# Redesigning a nanobody against lysozyme

The target is lysozyme: MQQGYRYERTAPAGKAFAPGFAPELTPADMLSLGVFCGKYMTDCTAEFPASWFENAKLAGDRPDCSLNYFGVRASTPLRVWIEKGWIHPDDPRGWFQWYCRYYSGRRMPVEDRRQVARWRAFRRHAAQIVKNCNPGDPFCRPKQRQALLQWAYDSRIL

The starting nanobody, numbered sequentially like the target: QVQLQESGGGLVQAGGSLRLSCTASGRTFIIPLYGWFRQAPGKEREFVATVATFPDASDYADSVKGRFTISRDNAKNTVYLQMNSLKPEDTAVYYCAAAKNVRTREEESYDYWGQGTQVTVSS

This is the structural model for those sequences.
């Protein structure tokens, strides 16, 4: 957590999501499957419930993309462009940091609407997998499947 | 540390069947990929079968397709290899393997290995 940042939780954890926001994976699910090369959440145990980290795949000193569920770094050009253009000062690590805080009950109506819209736009990557892969083939398009996991879409079932 | 223990190997006549089992212990996360490999004397270790733990997706080497079936029991942390219509060419040490990710089915992507169980098929 960035120094001096504080926020209130005005909704119950995991509930009262905006209409149309239906993430397929909880933050704990994502951490246990393996996301972000194990690095982005290594310093967050005081901010979030300890139970999120019981089975989490966390790296040591450096990112380790072998910890990702699909064993690869996610597709980066579109995702990196979107994150650099839309980073809010309260969530400097991007969409997943927003999602963890939103899931925990933080509400910021204007920012939440923006981040839900970004999540919804990412759904086209799921449609591309369905079009171009045999159902459930984890070896087809692993970078795109990994990117979907990092946006809380369960790309394992596609 | 994940530890893998194979069982079920032995001597069988050609045309017979065996079922191998492999139990995983010591894991801190759900194992996403299991595989079976085999090594005959004087040969390189070769791929036999693989299964992802969710969704259930399996693949086989051409030489065993239609005769071998890989399966798993998630509640017991166990993977199985049912071997039917065995041939003398199936004689090998069979190794259970597990990977911490689902990158490829290739041997190099497996992180944990059992000690192996001998399968001998007599003519």
């Amino acid at each position: 957590m960035q120094q001096g940042y504080r926020y209130e939780r005005t909704a119950p954890a995991g509930k009262a999501f905006a209409p149309g926001f239906a993430p397929e994976l909880t933050p704990a699910d994502m951490l246990s499957l393996g996301v972000f090369c194990g690095k982005y959440m290594t310093d967050c145990t005081a901010e979030f419930p300890a139970s999120w980290f019981e089975n989490a795949k966390l790296a040591g000193d450096r990112p380790d993309c072998s910890l990702n569920y699909f064993g690869v770094r996610a597709s980066t050009p579109l995702r990196v462009w979107i994150e650099k253009g839309w980073i809010h000062p309260d969530d400097p690590r991007g969409w997943f940091q927003w999602y963890c805080r939103y899931y925990s009950g933080r509400r910021m109506p204007v920012e939440d609407r923006r981040q839900v819209a970004r999540w919804r736009a990412f759904r086209r990557h799921a449609a591309q997998i369905v079009k171009n892969c045999n159902p459930g083939d984890p070896f087809c398009r692993p970078k795109q499947r990994q990117a979907l996991l990092q946006w809380a879409y369960d790309s394992r079932i596609l | 540390q994940v530890q893998l223990q194979e069982s079920g190997g032995g001597l069988v006549q050609a045309g017979g069947s065996l079922r191998l089992s492999c139990t995983a212990s010591g894991r801190t996360f759900i194992i996403p990929l299991y595989g079976w490999f085999r090594q005959a004397p004087g040969k390189e270790r070769e791929f036999v079968a693989t299964v992802a733990t969710f969704p259930d997706a399996s693949d086989y080497a051409d030489s065993v397709k239609g005769r071998f079936t890989i399966s798993r029991d998630n509640a017991k942390n166990t993977v199985y290899l049912q071997m039917n219509s065995l041939k003398p060419e199936d004689t090998a040490v069979y190794y259970c393997a597990a990977a911490k990710n689902v990158r490829t089915r290739e041997e190099e992507s497996y992180d944990y290995w059992g000690q192996g169980t001998q399968v001998t098929v007599s003519s």

All structures and binding effects described here came from computation rather than measurement.

## Step 1: Phe29, Pro32 and Ala57

Replacing the nanobody's Phe29 with Ile, Pro32 with Arg and Ala57 with Gly gave a far poorer predicted binder, with no reliable placement on lysozyme. In CDR1, Phe29 had rested against the target's Lys57 and Pro32 against its Tyr69, while Ala57 in CDR2 only grazed the target's Gly136. A long, charged arginine may fit badly beside the tyrosine ring, but its effect could not be separated from the other replacements.

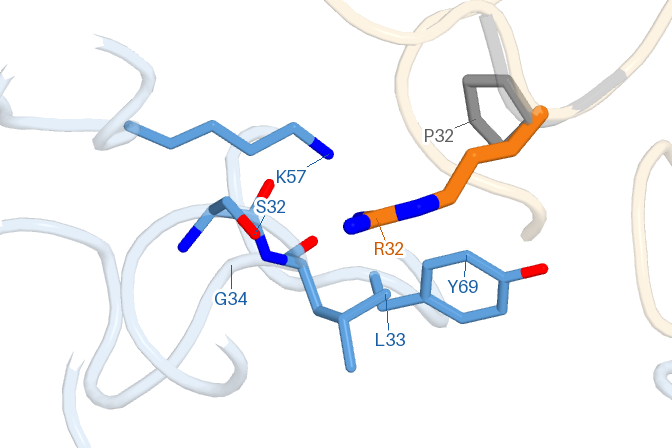
Pro32 to Arg overlaid on the earlier pose near target Lys57 and Tyr69, with the old side chain gray, the new one orange and target residues blue. Dashes in these pictures mark polar contacts in a single prediction; the discussion ignores those that don't recur across predictions.

## Step 2: Pro55, Asn101 and Arg105

Pro55 to Leu, Asn101 to Asp and Arg105 to Tyr together ranked far worse than the starting design. The binding mode became uncertain. Pro55 had touched the target's Gly136 and Arg156, while in CDR3, Asn101 hydrogen-bonded to the backbone of target Ser66 and Arg105 lay against target Phe139. Losing proline's rigidity, asparagine's donor group or arginine's reach could each have contributed.

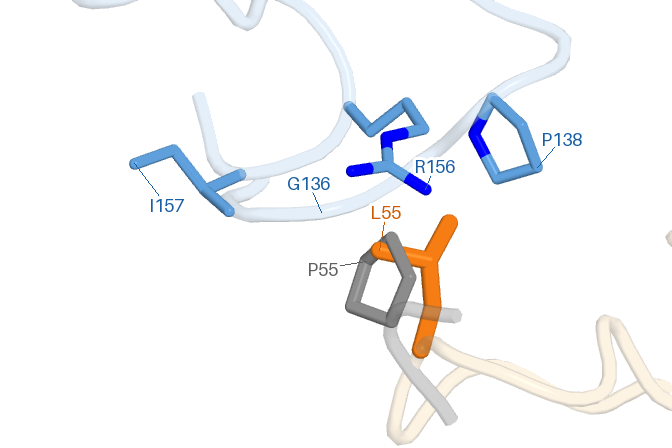
Pro55 to Leu overlaid on the earlier pose, near target Gly136, Arg156 and Ile157.

## Step 3: Phe29 and Lys100

Predicted affinity decreased sharply with Phe29 to Ser and Lys100 to Leu, and no dependable complex emerged. Lys100, in CDR3, had hydrogen-bonded through its backbone to the target's Lys57, made another hydrogen bond to Ser66 and leaned on Ser66 and Leu67. The pair removed a charged amine and the ring beside target Lys57, perhaps more than this design could spare at once.

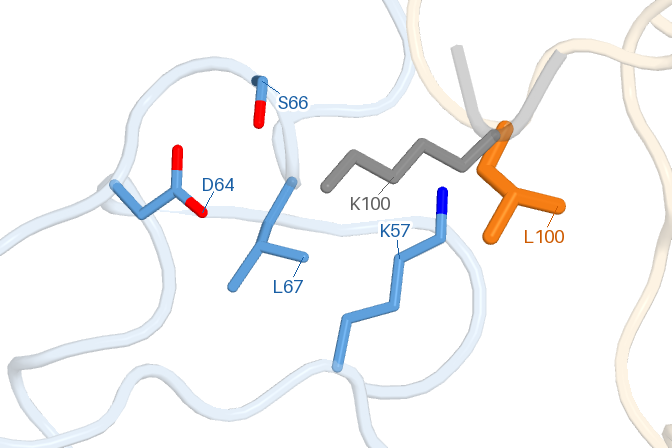
Lys100 to Leu overlaid on the earlier pose, beside target Lys57, Ser66 and Leu67.

## Step 4: Asn101 and Thr104

With Asn101 to Ser and Thr104 to Gly, both in CDR3, the design ranked about the same, and the start remained the running best. The shorter serine lost the hydrogen bond to target Ser66 and only skimmed that loop. Glycine, like threonine before it, made glancing contact with target Phe139, and the nanobody's Pro55 slipped off target Gly136. The asparagine's hydrogen bond therefore seemed dispensable in this setting.

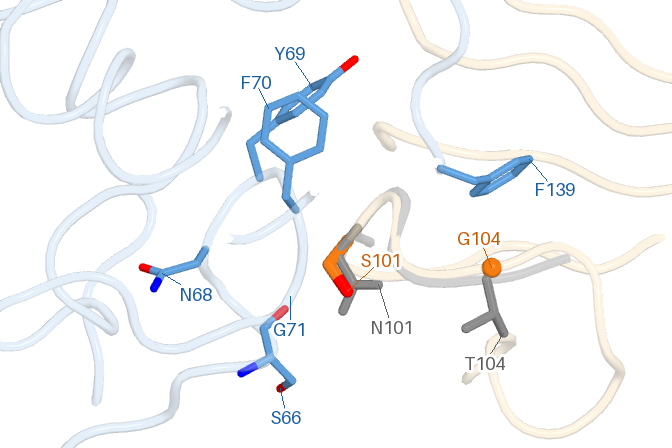
Asn101 to Ser and Thr104 to Gly, with target Ser66, Tyr69, Gly71 and Phe139.

## Step 5: Phe54 and Val102

Phe54 to Ile with Val102 to Pro brought a large predicted loss and left the pose in doubt. Phe54, in CDR2, had covered the target's Arg156 and Ile157 and made a backbone hydrogen bond to Tyr69. Val102 had nestled among target Tyr69, Pro138 and Phe139, pairing its backbone with that of Tyr69. Proline has no backbone NH and restricts loop shape, so it may have disrupted that pairing, though losing the Phe54 ring could also have mattered.

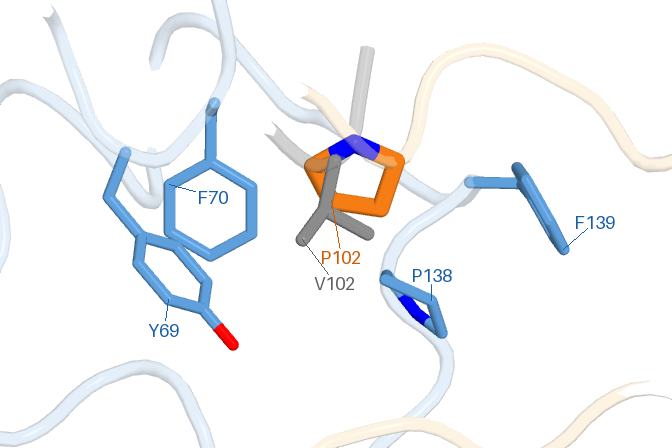
Val102 to Pro among target Tyr69, Phe70, Pro138 and Phe139.

## Step 6: Thr104 and Arg105

Changing Thr104 to Asp and Arg105 to Pro was predicted to impair binding severely. Both CDR3 residues had faced the target's Phe139, the threonine loosely and the arginine closely, and the variant found no convincing pose. Arginine can lay its long side chain along an aromatic ring. Proline probably could not reproduce that, and the aspartate added negative charge near a hydrophobic surface.

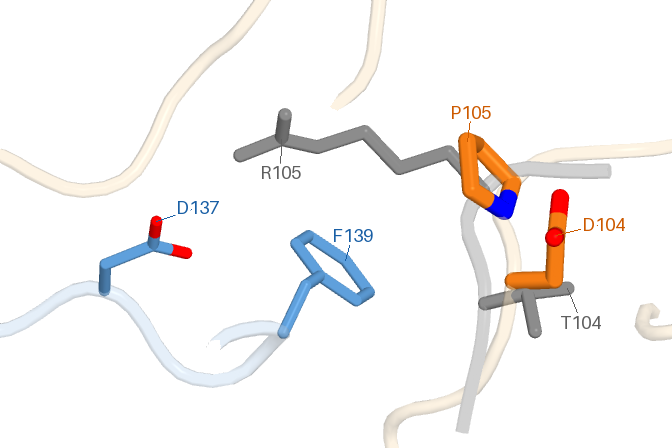
Thr104 to Asp and Arg105 to Pro overlaid on the earlier pose, near target Asp137 and Phe139.

## Step 7: Phe29 and Asn101

The combination of Phe29 to Thr and Asn101 to Leu ranked far below the running best and could not be positioned with confidence. It removed the ring beside target Lys57 and the amide that bonded to the backbone of target Ser66. Serine had been tolerated at 101, so a bulky nonpolar group against the target's backbone was a likelier problem than the missing bond alone. The threonine may have shared the blame.

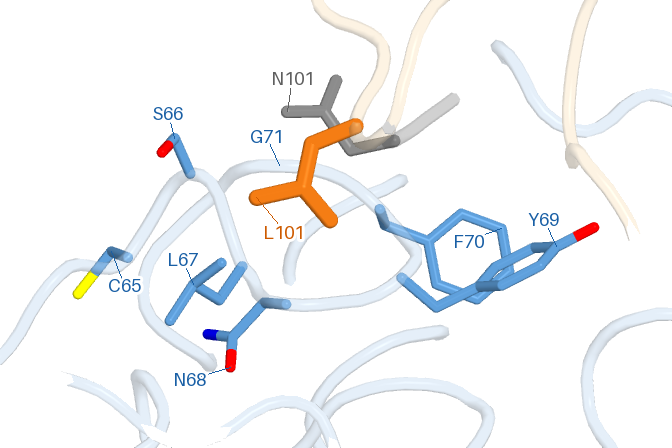
Asn101 to Leu overlaid on the earlier pose, along the target loop from Cys65 to Gly71.

## Step 8: Leu33, Lys100 and Arg105

A much poorer predicted binder came from Leu33 to Tyr, Lys100 to Ile and Arg105 to Lys. Leu33, in CDR1, had no persistent target contact, whereas Lys100 engaged target Lys57, Ser66 and Leu67, and Arg105 met target Phe139. Lysine kept arginine's charge but lacked its flat guanidinium group, and tyrosine added bulk. With no trustworthy pose to inspect, the cause stayed open.

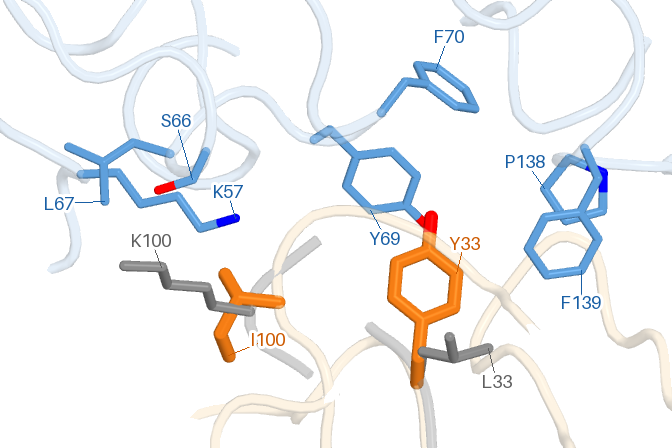
Leu33 to Tyr and Lys100 to Ile overlaid on the earlier pose, with target Lys57, Leu67, Tyr69 and Phe139.

## Step 9: Leu33, Phe54 and Ala57

Leu33 to Ile, Phe54 to Leu and Ala57 to Leu lowered predicted affinity steeply, again without a settled binding mode. Of these residues, only Phe54 had made substantial contact, with target Tyr69, Arg156 and Ile157. Its broad ring may suit that surface better than a branched aliphatic side chain, although the other replacements prevented a clean test.

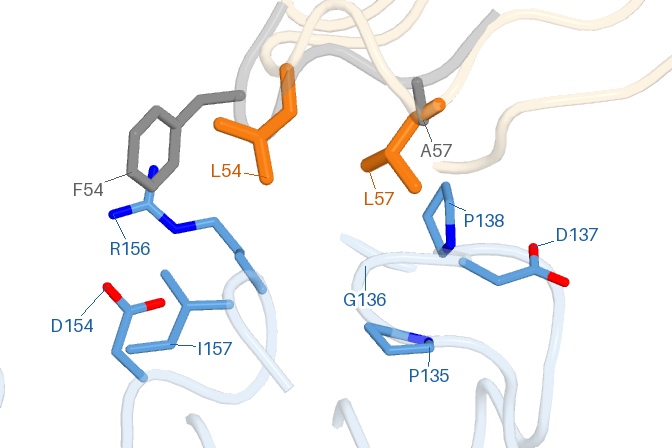
Phe54 to Leu and Ala57 to Leu overlaid on the earlier pose, near target Gly136, Pro138, Arg156 and Ile157.

## Step 10: Thr28

On its own, Thr28 to Gln ranked worse, so the starting design stayed the running best. This CDR1 threonine had only brushed the target's Glu54 and Asn55, yet the glutamine variant had no well-defined pose. Those faint contacts did not explain the result.

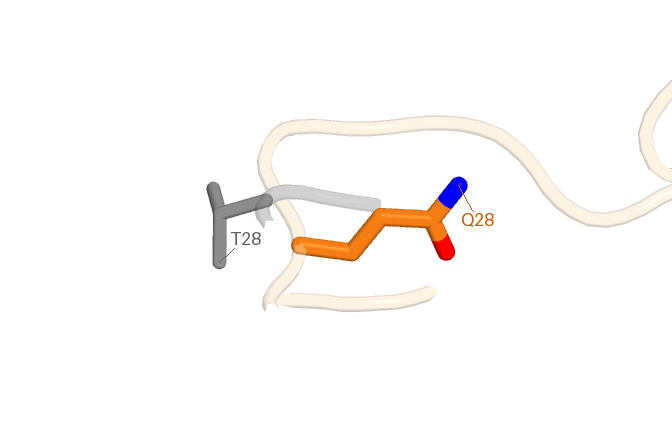
Thr28 to Gln, with no target residue close enough to be drawn.

## Step 11: Pro32, Ala57 and Lys100

Pro32 to Ala, Ala57 to Tyr and Lys100 to Leu were together predicted to improve binding, and all were carried forward. Where Ala57 had hardly reached the target, Tyr57 spread across its loop from Gly136 to Phe139 and hydrogen-bonded to Asp137. Ala32 kept the contact with target Tyr69. Leu100 retained the backbone hydrogen bond to target Lys57 but gave up Ser66 and Leu67.

The pose also shifted, moving the nanobody's Phe29 from target Lys57 to Asn55 and bringing its Pro55 against target Ile157. The new aromatic contact was a plausible source of the gain, though it was not isolated. Leu100 had been part of the loss in step 3, so its effect apparently depended on the accompanying replacements.

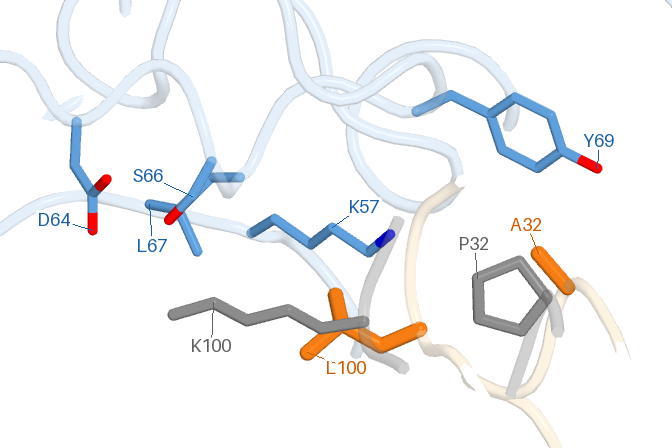
Pro32 to Ala and Lys100 to Leu, with target Lys57, Ser66, Leu67 and Tyr69.

## Step 12: Asp111

Predicted affinity was essentially unchanged by Asp111 to Arg, which was not kept. The CDR3 aspartate had made no lasting target contact, while arginine formed a salt bridge with target Asp64 and a hydrogen bond to Ser66. The nanobody's Phe54 regained a backbone hydrogen bond to target Tyr69, but its Pro55 lost target Ile157. Polar groups pay to shed water, which may be why the added bonds brought no net benefit.

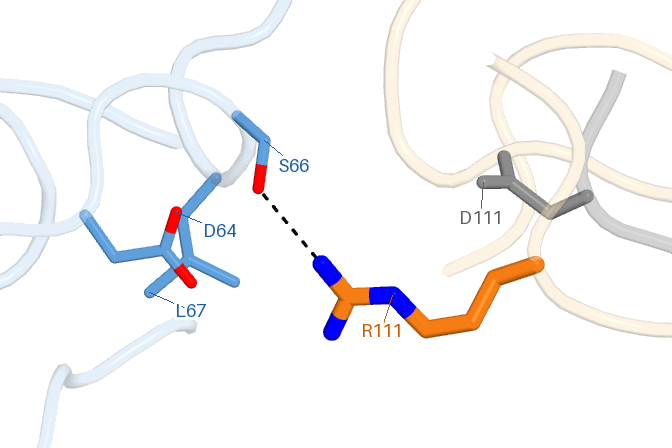
Asp111 to Arg near target Asp64, Ser66 and Leu67.

## Step 13: Tyr57

Replacing the nanobody's Tyr57 with Phe yielded a predicted gain and a new running best. The ring still covered target Gly136, Asp137, Pro138 and Phe139, but the hydrogen bond to Asp137 disappeared with the hydroxyl. This single replacement suggested that the ring's fit was what counted, and that the hydroxyl's bond did not repay the cost of taking it out of water.

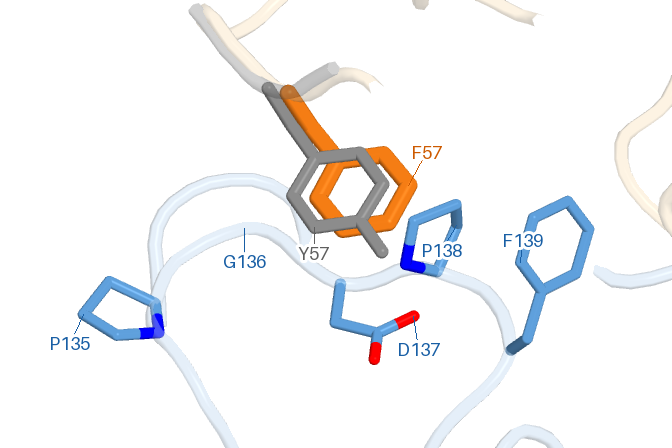
Tyr57 to Phe against the target loop from Pro135 to Phe139.

## Step 14: Leu33

Leu33 to Thr alone ranked far worse than the running best. By now Leu33 sat against the target's Phe139, and the smaller, polar threonine failed to hold that contact. The nanobody's Phe57 also lost target Gly136 and its Pro55 lost target Ile157, while its Arg27 gained a hydrogen bond to the backbone of target Glu54. Leucine seemed to supply hydrophobic bulk that helped seat CDR2 as well.

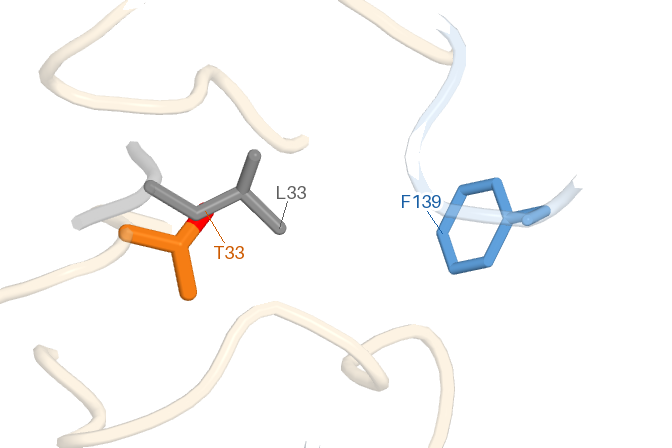
Leu33 to Thr beside target Phe139.

## Step 15: Arg105

Changing Arg105 to Ile caused a large drop in predicted affinity. Isoleucine still touched the target's Phe139, but the nanobody's Leu33 no longer did. Arginine's length and flat, charged tip may suit the ring while leaving room for Leu33. That reading fitted the earlier losses involving Tyr, Pro and Lys at 105, though only this step isolated the position.

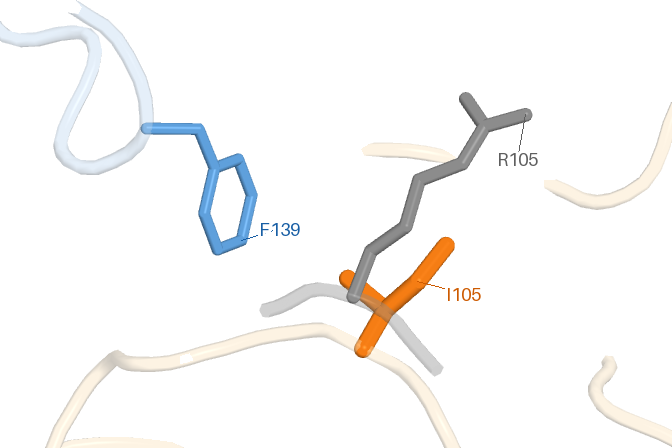
Arg105 to Ile beside target Phe139.

## Step 16: Phe54, Pro55 and Val102

Phe54 to Val, Pro55 to Gly and Val102 to Leu made a far poorer predicted binder, with no credible pose. Phe54 and Pro55 had both lain against target Arg156 and Ile157, so shrinking them removed surface and probably loosened CDR2. Leucine may also have overfilled the space that Val102 occupied among target Tyr69, Pro138 and Phe139.

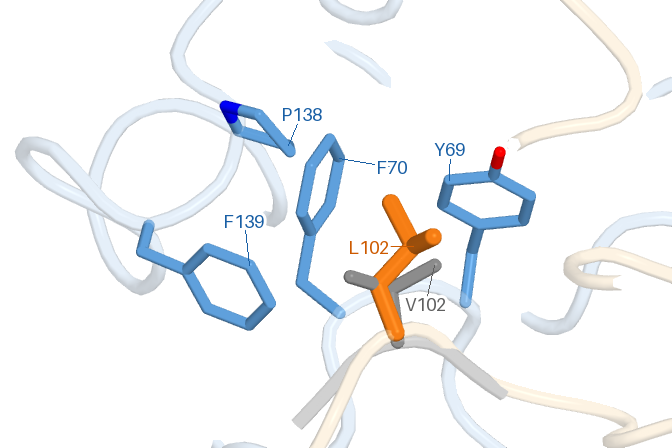
Val102 to Leu among target Tyr69, Phe70, Pro138 and Phe139.

## Step 17: Thr50, Leu100 and Asn101

The design with Thr50 to Val, Leu100 to Gln and Asn101 to Gln ranked worse and was set aside. In CDR2, Val50 only grazed target Phe139, which threonine had met closely. Gln100 preserved the backbone hydrogen bond to target Lys57. Gln101 lay against target Ser66 and Leu67, but lost asparagine's hydrogen bonds to Lys57 and the Ser66 backbone, along with its Tyr69 contact. The longer amide may have fitted this loop less well, though the weaker Phe139 contact could also have contributed.

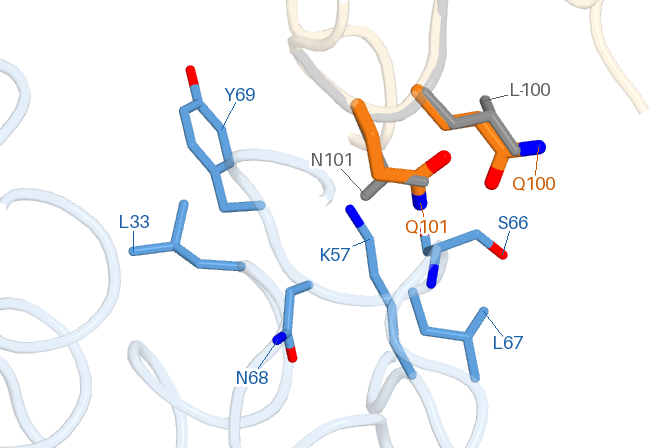
Leu100 to Gln and Asn101 to Gln, with target Lys57, Ser66, Leu67 and Tyr69.

## Step 18: Phe29 and Ile30

Predicted affinity increased with Phe29 to Ser and Ile30 to Thr, and both were kept. Ser29 hydrogen-bonded to the target's Asn55, which phenylalanine had merely rested against, and Thr30 touched Asn55 where isoleucine had made no consistent contact. The nanobody's Arg27 also bonded to that asparagine, and its Asn101 traded the backbone of target Ser66 for that of Leu67 and Asn68.

Small polar side chains seemed well matched to the target's amide. Ser29 and Leu100 had ranked far worse together in step 3, so their value probably depended on the shifted pose or the accompanying Thr30, Ala32 and Phe57.

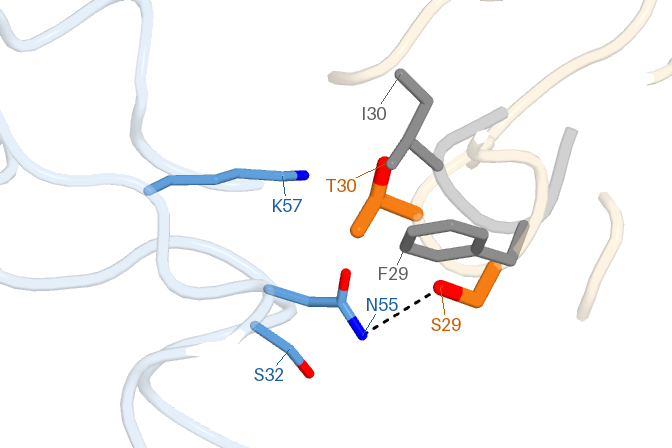
Phe29 to Ser and Ile30 to Thr near target Ser32, Asn55 and Lys57.

## The final design

The step 18 design was the best overall, ranking far above the start with a confidently predicted interface. It carried Phe29 to Ser, Ile30 to Thr, Pro32 to Ala, Ala57 to Phe and Lys100 to Leu.

Its sequence: QVQLQESGGGLVQAGGSLRLSCTASGRTSTIALYGWFRQAPGKEREFVATVATFPDFSDYADSVKGRFTISRDNAKNTVYLQMNSLKPEDTAVYYCAAALNVRTREEESYDYWGQGTQVTVSS

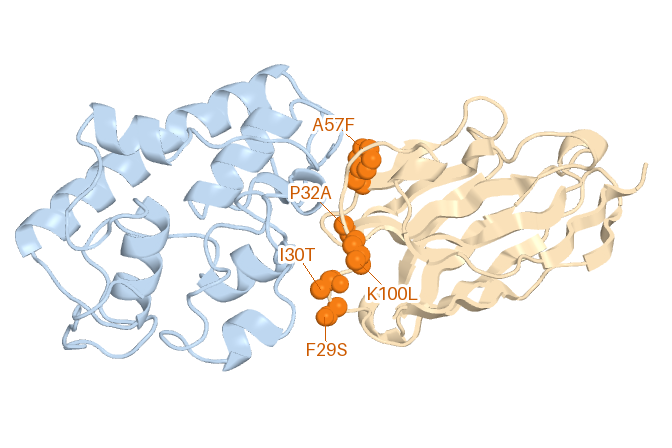
The whole final complex, with lysozyme in pale blue, the nanobody in pale orange and side chains that differ from the start as orange spheres.

## What this lysozyme wants from a binder

The predictions favored close coverage of the target's Tyr69, Pro138 and Phe139. On the nanobody, that meant a compact Val102 paired with the Tyr69 backbone, a small Ala32 beside that ring, and a hydrophobic Leu33 and long Arg105 against Phe139. Position 57 did best with a plain aromatic ring over target Gly136 to Phe139. Single replacements supported the choices at 33, 57 and 105, while the evidence for Val102, and for Phe54 and Pro55 against target Arg156 and Ile157, came only from combinations.

Elsewhere, the predictions favored small polar residues at 29 and 30 facing target Asn55, and a short amide at 101 along the backbone of target Leu67 and Asn68. Position 100 bonded to target Lys57 through its backbone and did not need a charge in the shifted pose.

They disfavored Thr at 33, Ile at 105 and Gln at 28, along with combinations that put proline into CDR3 or removed the Phe54 ring. Extra polar bonds were no guarantee of a predicted gain, since a new salt bridge left the ranking level and removing a hydrogen-bonding hydroxyl raised it.